The target is a bacterial acyl-CoA thioesterase, possibly a single domain of it, with the sequence: MRRRVQYYETDRMGITHHSNYIRWFEEARIDFLREMGWGYDKLEEMGIMIPVTLVECKYKKSTTFADEVEITVEIEKFQGVRLCLNYQIKNDKEEVVCTGRSEHCFLNPQGKVLRLEREYPKFYQDLKKLEKEE

The binder is a nanobody (VHH) of 113 residues, which starts as: DVQLQASGGGSVQAGGSLRLSCVASQNLSRKYRLGWYRQVPGSQRERVALIFGKLINYAGSVEGRFTISRDNAKNSIYLQMNNLKPEDSAVYYCRAYYLRQYWGQGTQVTVSS

Predicted structure:
Amino acid sequence: MRRRVQYYETDRMGITHHSNYIRWFEEARIDFLREMGWGYDKLEEMGIMIPVTLVECKYKKSTTFADEVEITVEIEKFQGVRLCLNYQIKNDKEEVVCTGRSEHCFLNPQGKVLRLEREYPKFYQDLKKLEKEE
Amino acid sequence: DVQLQASGGGSVQAGGSLRLSCVASQNLSRKYRLGWYRQVPGSQRERVALIFGKLINYAGSVEGRFTISRDNAKNSIYLQMNNLKPEDSAVYYCRAYYLRQYWGQGTQVTVSS
Repeated sequence: MRRRVQYYETDRMGITHHSNYIRWFEEARIDFLREMGWGYDKLEEMGIMIPVTLVECKYKKSTTFADEVEITVEIEKFQGVRLCLNYQIKNDKEEVVCTGRSEHCFLNPQGKVLRLEREYPKFYQDLKKLEKEE
Repeated sequence: DVQLQASGGGSVQAGGSLRLSCVASQNLSRKYRLGWYRQVPGSQRERVALIFGKLINYAGSVEGRFTISRDNAKNSIYLQMNNLKPEDSAVYYCRAYYLRQYWGQGTQVTVSS
């Protein structure tokens, strides 16, 4: 997913505030799943919520207003009840500016853990197909 | 750099079939997202079909009529388009994505009623 750093995303030092990289992970995650046929709007209509349980972010280079970045997402691991994603962000010079990782669970609207293999077998199988190969 | 060359477009009557081909300049590993997109003038480019690893998906408007496939020996991806409708008329683009996006040149598909 490609995006441009917005003016409101910079801090007093004139660089992207560190919290915005996590928001970019979310944007890229949603975009990735939509491209694979599983947009968050579709998932929510089906009664699937995917809350974040952990996020890690490693900052390597700064970005600033009007910089262009490419955010990439891959499924590190999927074991039915937990989804682990990896993120990488590069600038226009193809330099890595940030890397990250997130963990997610699957809940219904009542906050109970979903059994994807039983309740949503197509979604479960597609996530297995998208899992990074060893 | 990956170069993509799309071909196989043309004119066909509704209900007809076409097969699009896209040849890559190098072998594309399973880490590439490979797909076909289409665009009508004045609209955004839309996803038609995608292969990523073991996953294959289609836009709802073409599901059951279009089939995406790949041939690793020929560095090629294909789109078999059956039961074509006038609303399928567009410029079709192939795409390969890993870290950067690579697009083929468009190939025009025109479906007359």

Residues are numbered sequentially along each chain, not by an antibody scheme. The site on the target combines a helical face, where Phe32, Met36 and Leu130 lie beside Glu35, Asp126 and Lys129, with strands bearing Met1, Arg2, Glu70, Thr72 and Glu74, and loops bearing Glu94 and Glu133. The starting binder lays CDR2 over the helical face, pairs Arg33 and Arg95 with the target's Glu35, and reaches Met1, Glu70 and Glu94 with CDR3. All structures and binding effects described here come from computation rather than measurement.

In the first round, mutating Gly53 to Arg in CDR2 is predicted to strengthen binding. Glycine makes no steady contact, whereas arginine forms a salt bridge with the target's Glu74 and packs against Leu130. The neighbouring Lys54 and Leu55 also gain contacts with the target's Lys129. A long, positively charged side chain seems well suited to a spot that offers both a nonpolar surface and an acid, and Arg53 is carried forward.

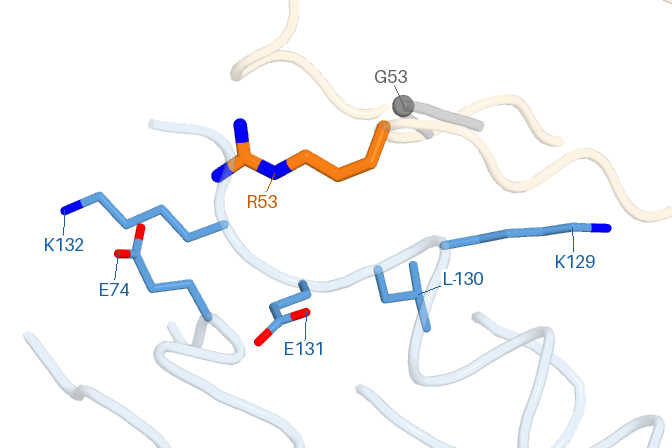
Gly53 to Arg near the target's Glu74, Lys129 and Leu130, with the old residue in gray, the new side chain in orange and target residues in blue. The close-ups each come from a single predicted structure, whose polar contacts are dashed; the text counts only contacts that most of the models share.

The next round takes Arg33 to Gln in CDR1, a large predicted regression from the running best. Arginine lies against the target's Phe32 and forms a salt bridge with Glu35, while glutamine only packs on Met36. Being shorter and neutral, it probably cannot replace the charge pairing.

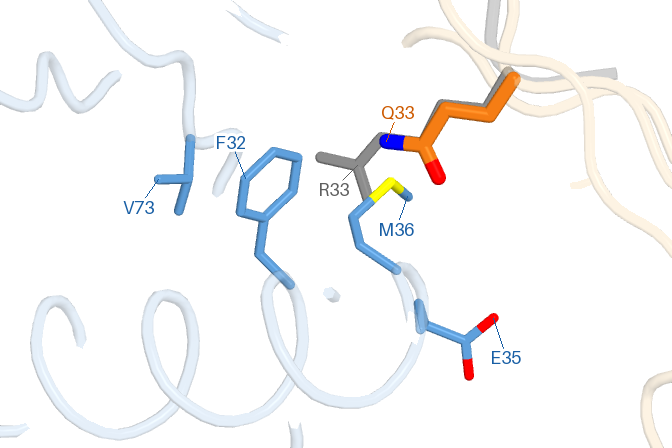
Arg33 to Gln, with the target's Phe32, Glu35 and Met36.

For the Leu99 to Val variant in CDR3, computed binding is about on par with that of the running best. Leucine merely grazes the target's Glu70, Thr72, Gln88 and Lys90, and valine rests against Lys90. Neither nonpolar side chain appears to offer much on this polar surface, and leucine stays.

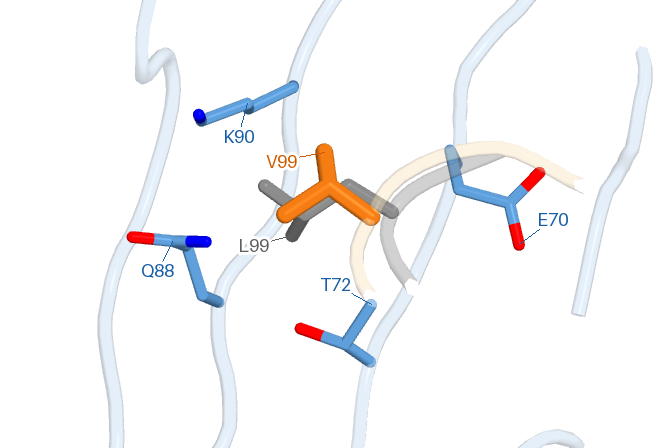
Leu99 to Val, with the target's Glu70, Thr72, Gln88 and Lys90.

With Phe52 to His in CDR2, predicted affinity improves over the running best. Both rings pack against the target's Phe32, Met36 and Leu130, and elsewhere the binder's Arg30 loses its packing on Glu133. Histidine keeps a flat ring in the hydrophobic patch while being smaller and more polar, but the contacts do not explain the gain. His52 joins the running best.

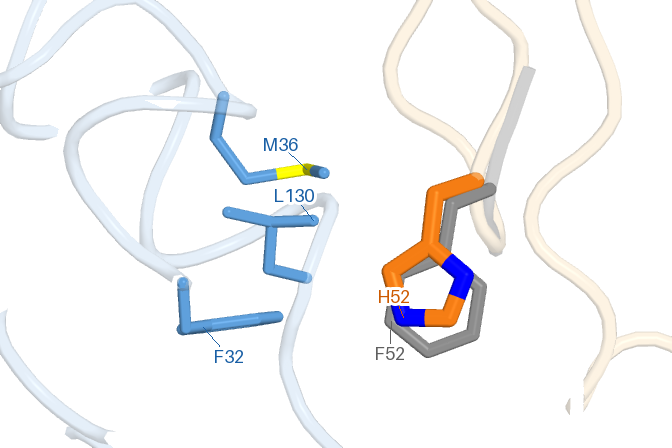
Phe52 to His, with the target's Phe32, Met36 and Leu130.

Following Arg33 to Ile, the modelled complex is less stable. Isoleucine keeps the contact with the target's Met36 but gives up both Phe32 and the salt bridge to Glu35. Its hydrophobicity may explain why the setback is milder than with glutamine, though both results suggest that the position needs arginine's reach and charge.

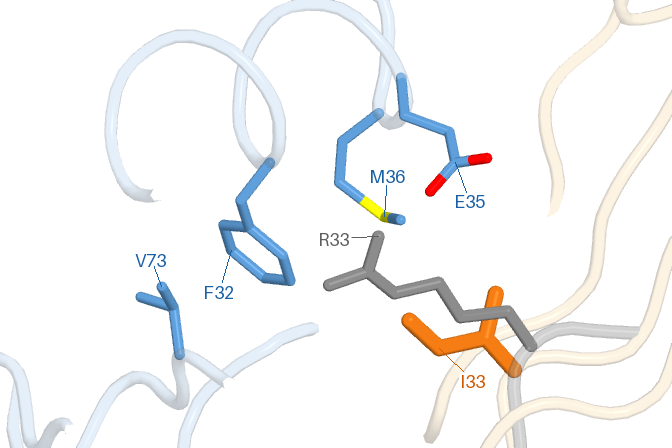
Arg33 to Ile, with the target's Phe32, Glu35 and Met36.

Mutating Arg100 to His in CDR3 leaves predicted binding essentially unchanged. The salt bridge with the target's Glu94 becomes a hydrogen bond to the same residue. In this design, a polar link to that acid appears to serve about as well as a charged one. Arginine is retained.

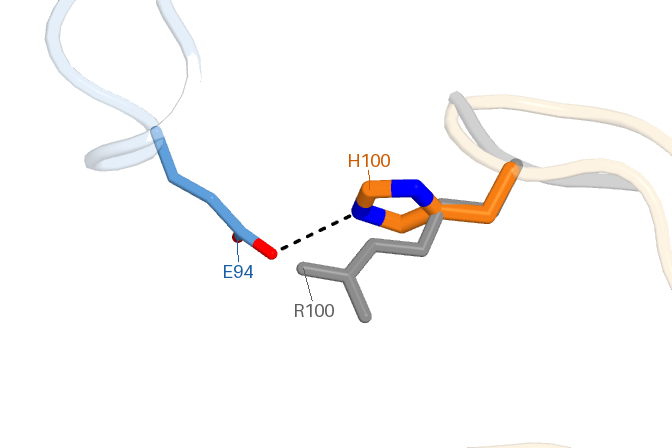
Arg100 to His, with the target's Glu94.

Leu99 to Gly is, by prediction, an improvement on the running best. Leucine's contact with the target's Lys90 gives way to a hydrogen bond between the backbones of Gly99 and the target's Met1. On either side, Tyr98 now packs on Thr72 and Arg100 on Arg2, although the binder loses the hydrogen bonds from Tyr37 to Glu35 and from Tyr97 to Glu70, along with Leu50's packing on Glu35. Glycine's small size and backbone freedom plausibly let CDR3 settle against the target's N-terminal strand, which valine does not achieve. Gly99 is carried forward.

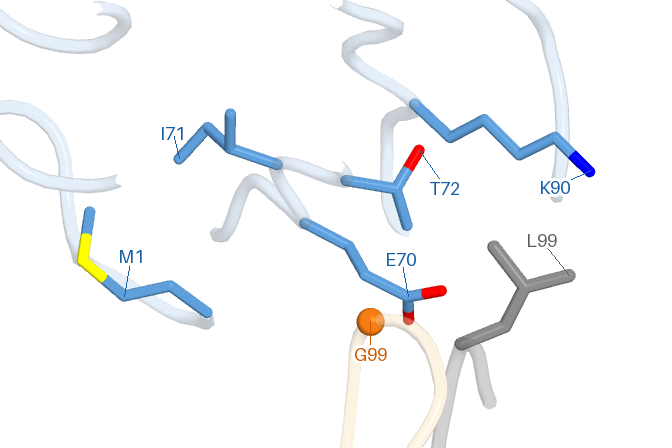
Leu99 to Gly, with the target's Met1, Glu70, Thr72 and Lys90.

The Tyr97 to Gly variant, in the same loop, is expected to bind far more weakly than the running best. Tyrosine hydrogen-bonds to the backbone of the target's Met1, whereas glycine makes no lasting contact, and the binder's Arg100 also stops packing on Arg2. Here the side chain seems to be an anchor for the loop.

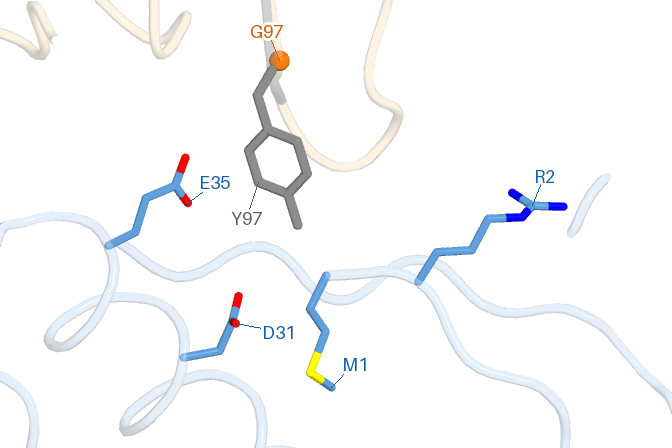
Tyr97 to Gly, with the target's Met1, Arg2, Asp31 and Glu35.

With Leu55 to Phe in CDR2, predicted affinity falls below that of the running best. Both residues pack against the target's Met36, Asp126, Lys129 and Leu130, but contacts shift elsewhere. The binder gains links that include a salt bridge from Arg47 to Glu35, while losing the hydrogen bonds from Asn57 to Met36 and from Gly99 to Met1. The bulkier ring may nudge the whole binder out of its preferred position.

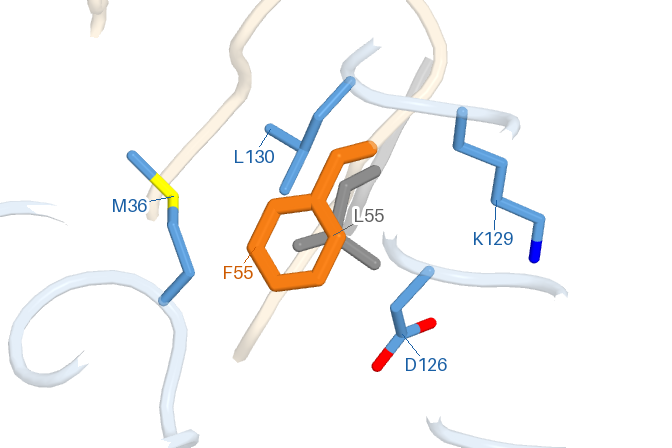
Leu55 to Phe, with the target's Met36, Asp126, Lys129 and Leu130.

After Leu55 to Ser, the complex is computed to be much less stable. Serine still touches the target's Lys129 and Leu130 but no longer reaches Met36 or Asp126, and the binder's Leu50 also comes away from Met36. A small polar side chain probably leaves this hydrophobic patch poorly covered.

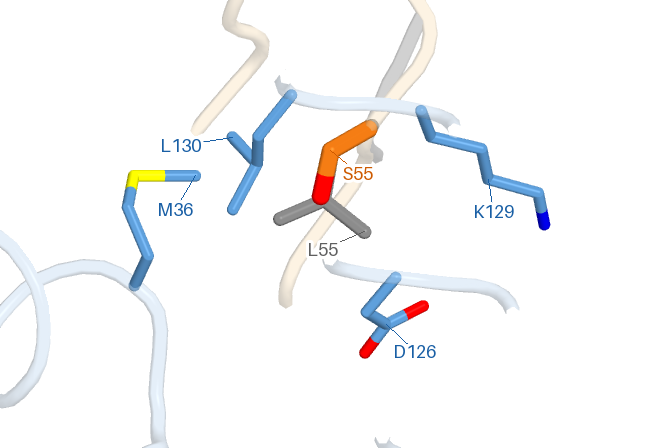
Leu55 to Ser, with the target's Met36, Asp126, Lys129 and Leu130.

Mutating Tyr97 to Met weakens predicted binding. Methionine only brushes the target's Met1, without tyrosine's hydrogen bond to its backbone, and a new salt bridge from the binder's Arg100 to Asp92 does not make up the difference. The loss is smaller than with glycine, suggesting that bulk helps but that the hydroxyl-bearing ring contributes more.

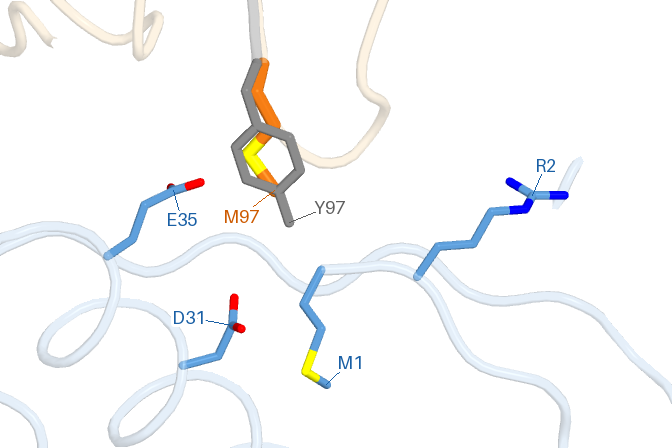
Tyr97 to Met, with the target's Met1, Arg2, Asp31 and Glu35.

Leu55 to Ile marks a large regression from the running best in predicted binding. Isoleucine keeps the contacts with the target's Asp126, Lys129 and Leu130 but misses Met36. The binder's Arg33 loses Met36 too, and Gly99 loses its bond to Met1, although Tyr97 regains Glu70. Since the two residues are isomers, shape is the likely cause, with isoleucine branching closer to the backbone. Both of the most damaging mutations at this position lose Met36, while phenylalanine keeps it and costs less.

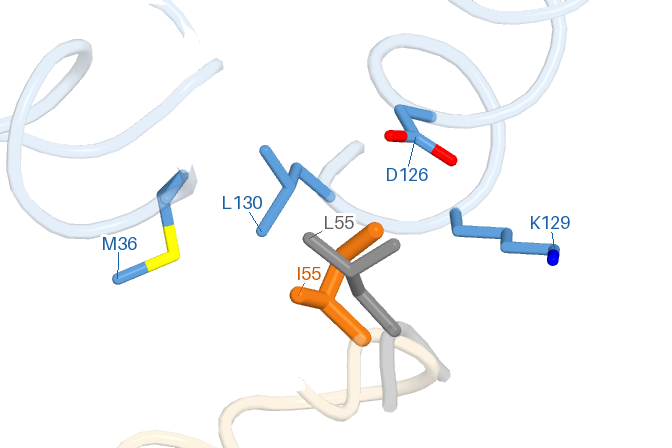
Leu55 to Ile, with the target's Met36, Asp126, Lys129 and Leu130.

For the Arg100 to Tyr variant, modelled binding is far weaker than that of the running best. With Gly99 in place, arginine forms salt bridges to both Glu70 and Glu94 of the target and packs on Arg2 despite their like charges. Tyrosine instead lies on Glu94 and hydrogen-bonds to the backbone of Asn91, and the bond from Gly99 to Met1 disappears. Histidine was tolerated when arginine bridged Glu94 alone, so the loss may reflect arginine's expanded role, tyrosine's bulk, or both.

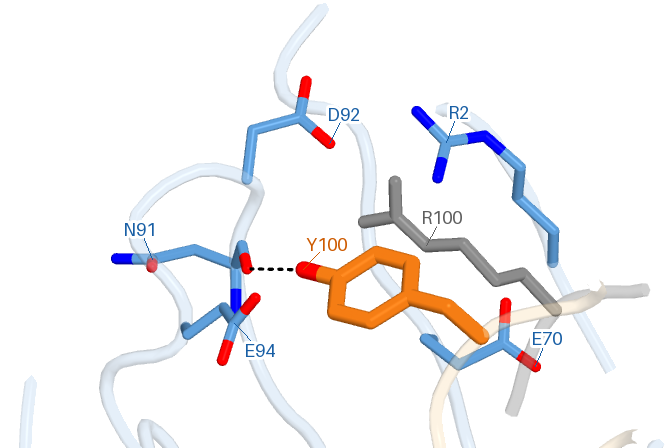
Arg100 to Tyr, with the target's Arg2, Glu70, Asn91 and Glu94.

With Arg53 to Ser, predicted affinity drops sharply from the running best. The salt bridge to the target's Glu74 and the packing on Leu130 and Lys132 are replaced by a hydrogen bond to the backbone of Lys129. The binder's Lys54 gains a salt bridge with Glu133, which does not compensate. Like the original glycine, serine appears to lack the length and charge this position rewards.

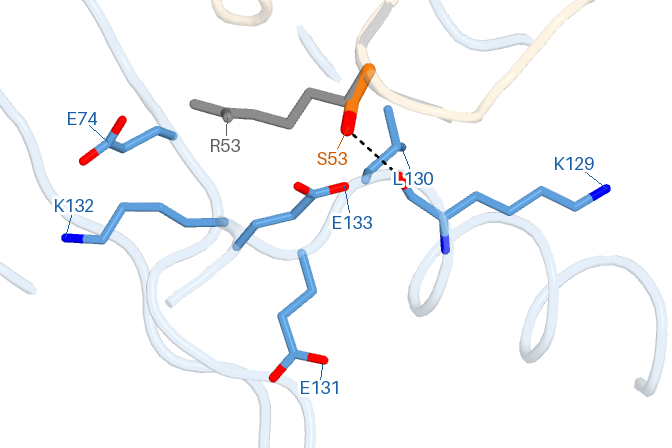
Arg53 to Ser, with the target's Glu74, Lys129, Leu130 and Lys132.

Following Gly99 to Ser, the predicted complex is less stable. The backbone hydrogen bond with the target's Met1 is lost, and serine makes only glancing contact with Glu70, Thr72, Lys90 and Glu94. The binder's Tyr98 also leaves Thr72. As with leucine and valine, the side chain seems to keep the loop from the arrangement that glycine allows.

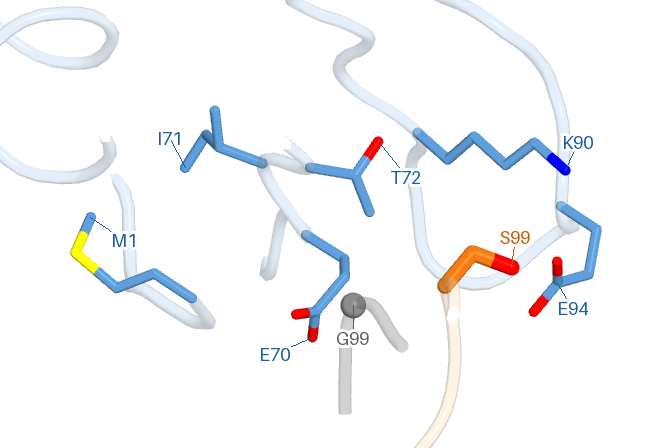
Gly99 to Ser, with the target's Met1, Glu70, Thr72, Lys90 and Glu94.

The best design overall carries Phe52 to His, Gly53 to Arg and Leu99 to Gly. It is predicted to bind far better than the starting nanobody, and its interface is modelled with confidence. Its sequence is: DVQLQASGGGSVQAGGSLRLSCVASQNLSRKYRLGWYRQVPGSQRERVALIHRKLINYAGSVEGRFTISRDNAKNSIYLQMNNLKPEDSAVYYCRAYYGRQYWGQGTQVTVSS

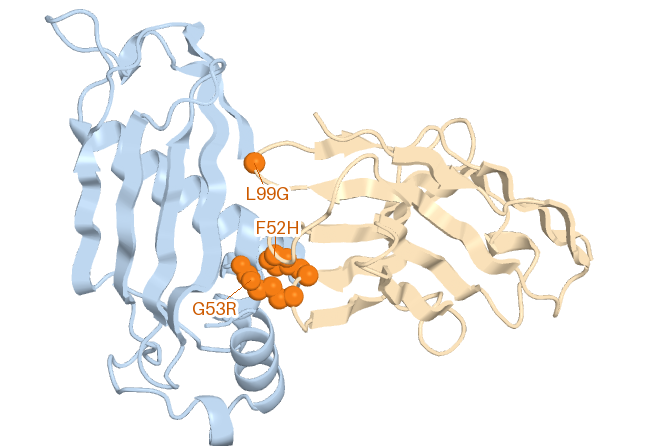
The whole final complex, with the target in pale blue, the binder in pale orange and the side chains that differ from the start as orange spheres.

Against this target, the predictions favor a closely fitted hydrophobic contact flanked by arginines. Over the target's Phe32, Met36 and Leu130, they favor histidine at binder position 52 and leucine at 55, where smaller, bulkier and differently branched residues all fare worse. They favor arginine at 33 to pair with the target's Glu35 and at 53 to pair with Glu74, as well as at 100 once it can bridge Glu70 and Glu94. Along the target's N-terminal strand, they favor tyrosine at 97 and glycine at 99, both hydrogen-bonded to the backbone of Met1. The changes to avoid are shorter, neutral residues at 33 or 53, tyrosine at 100, a side chain at 99, and replacements of Leu55 or Tyr97, especially those that give up the target's Met36 or Met1.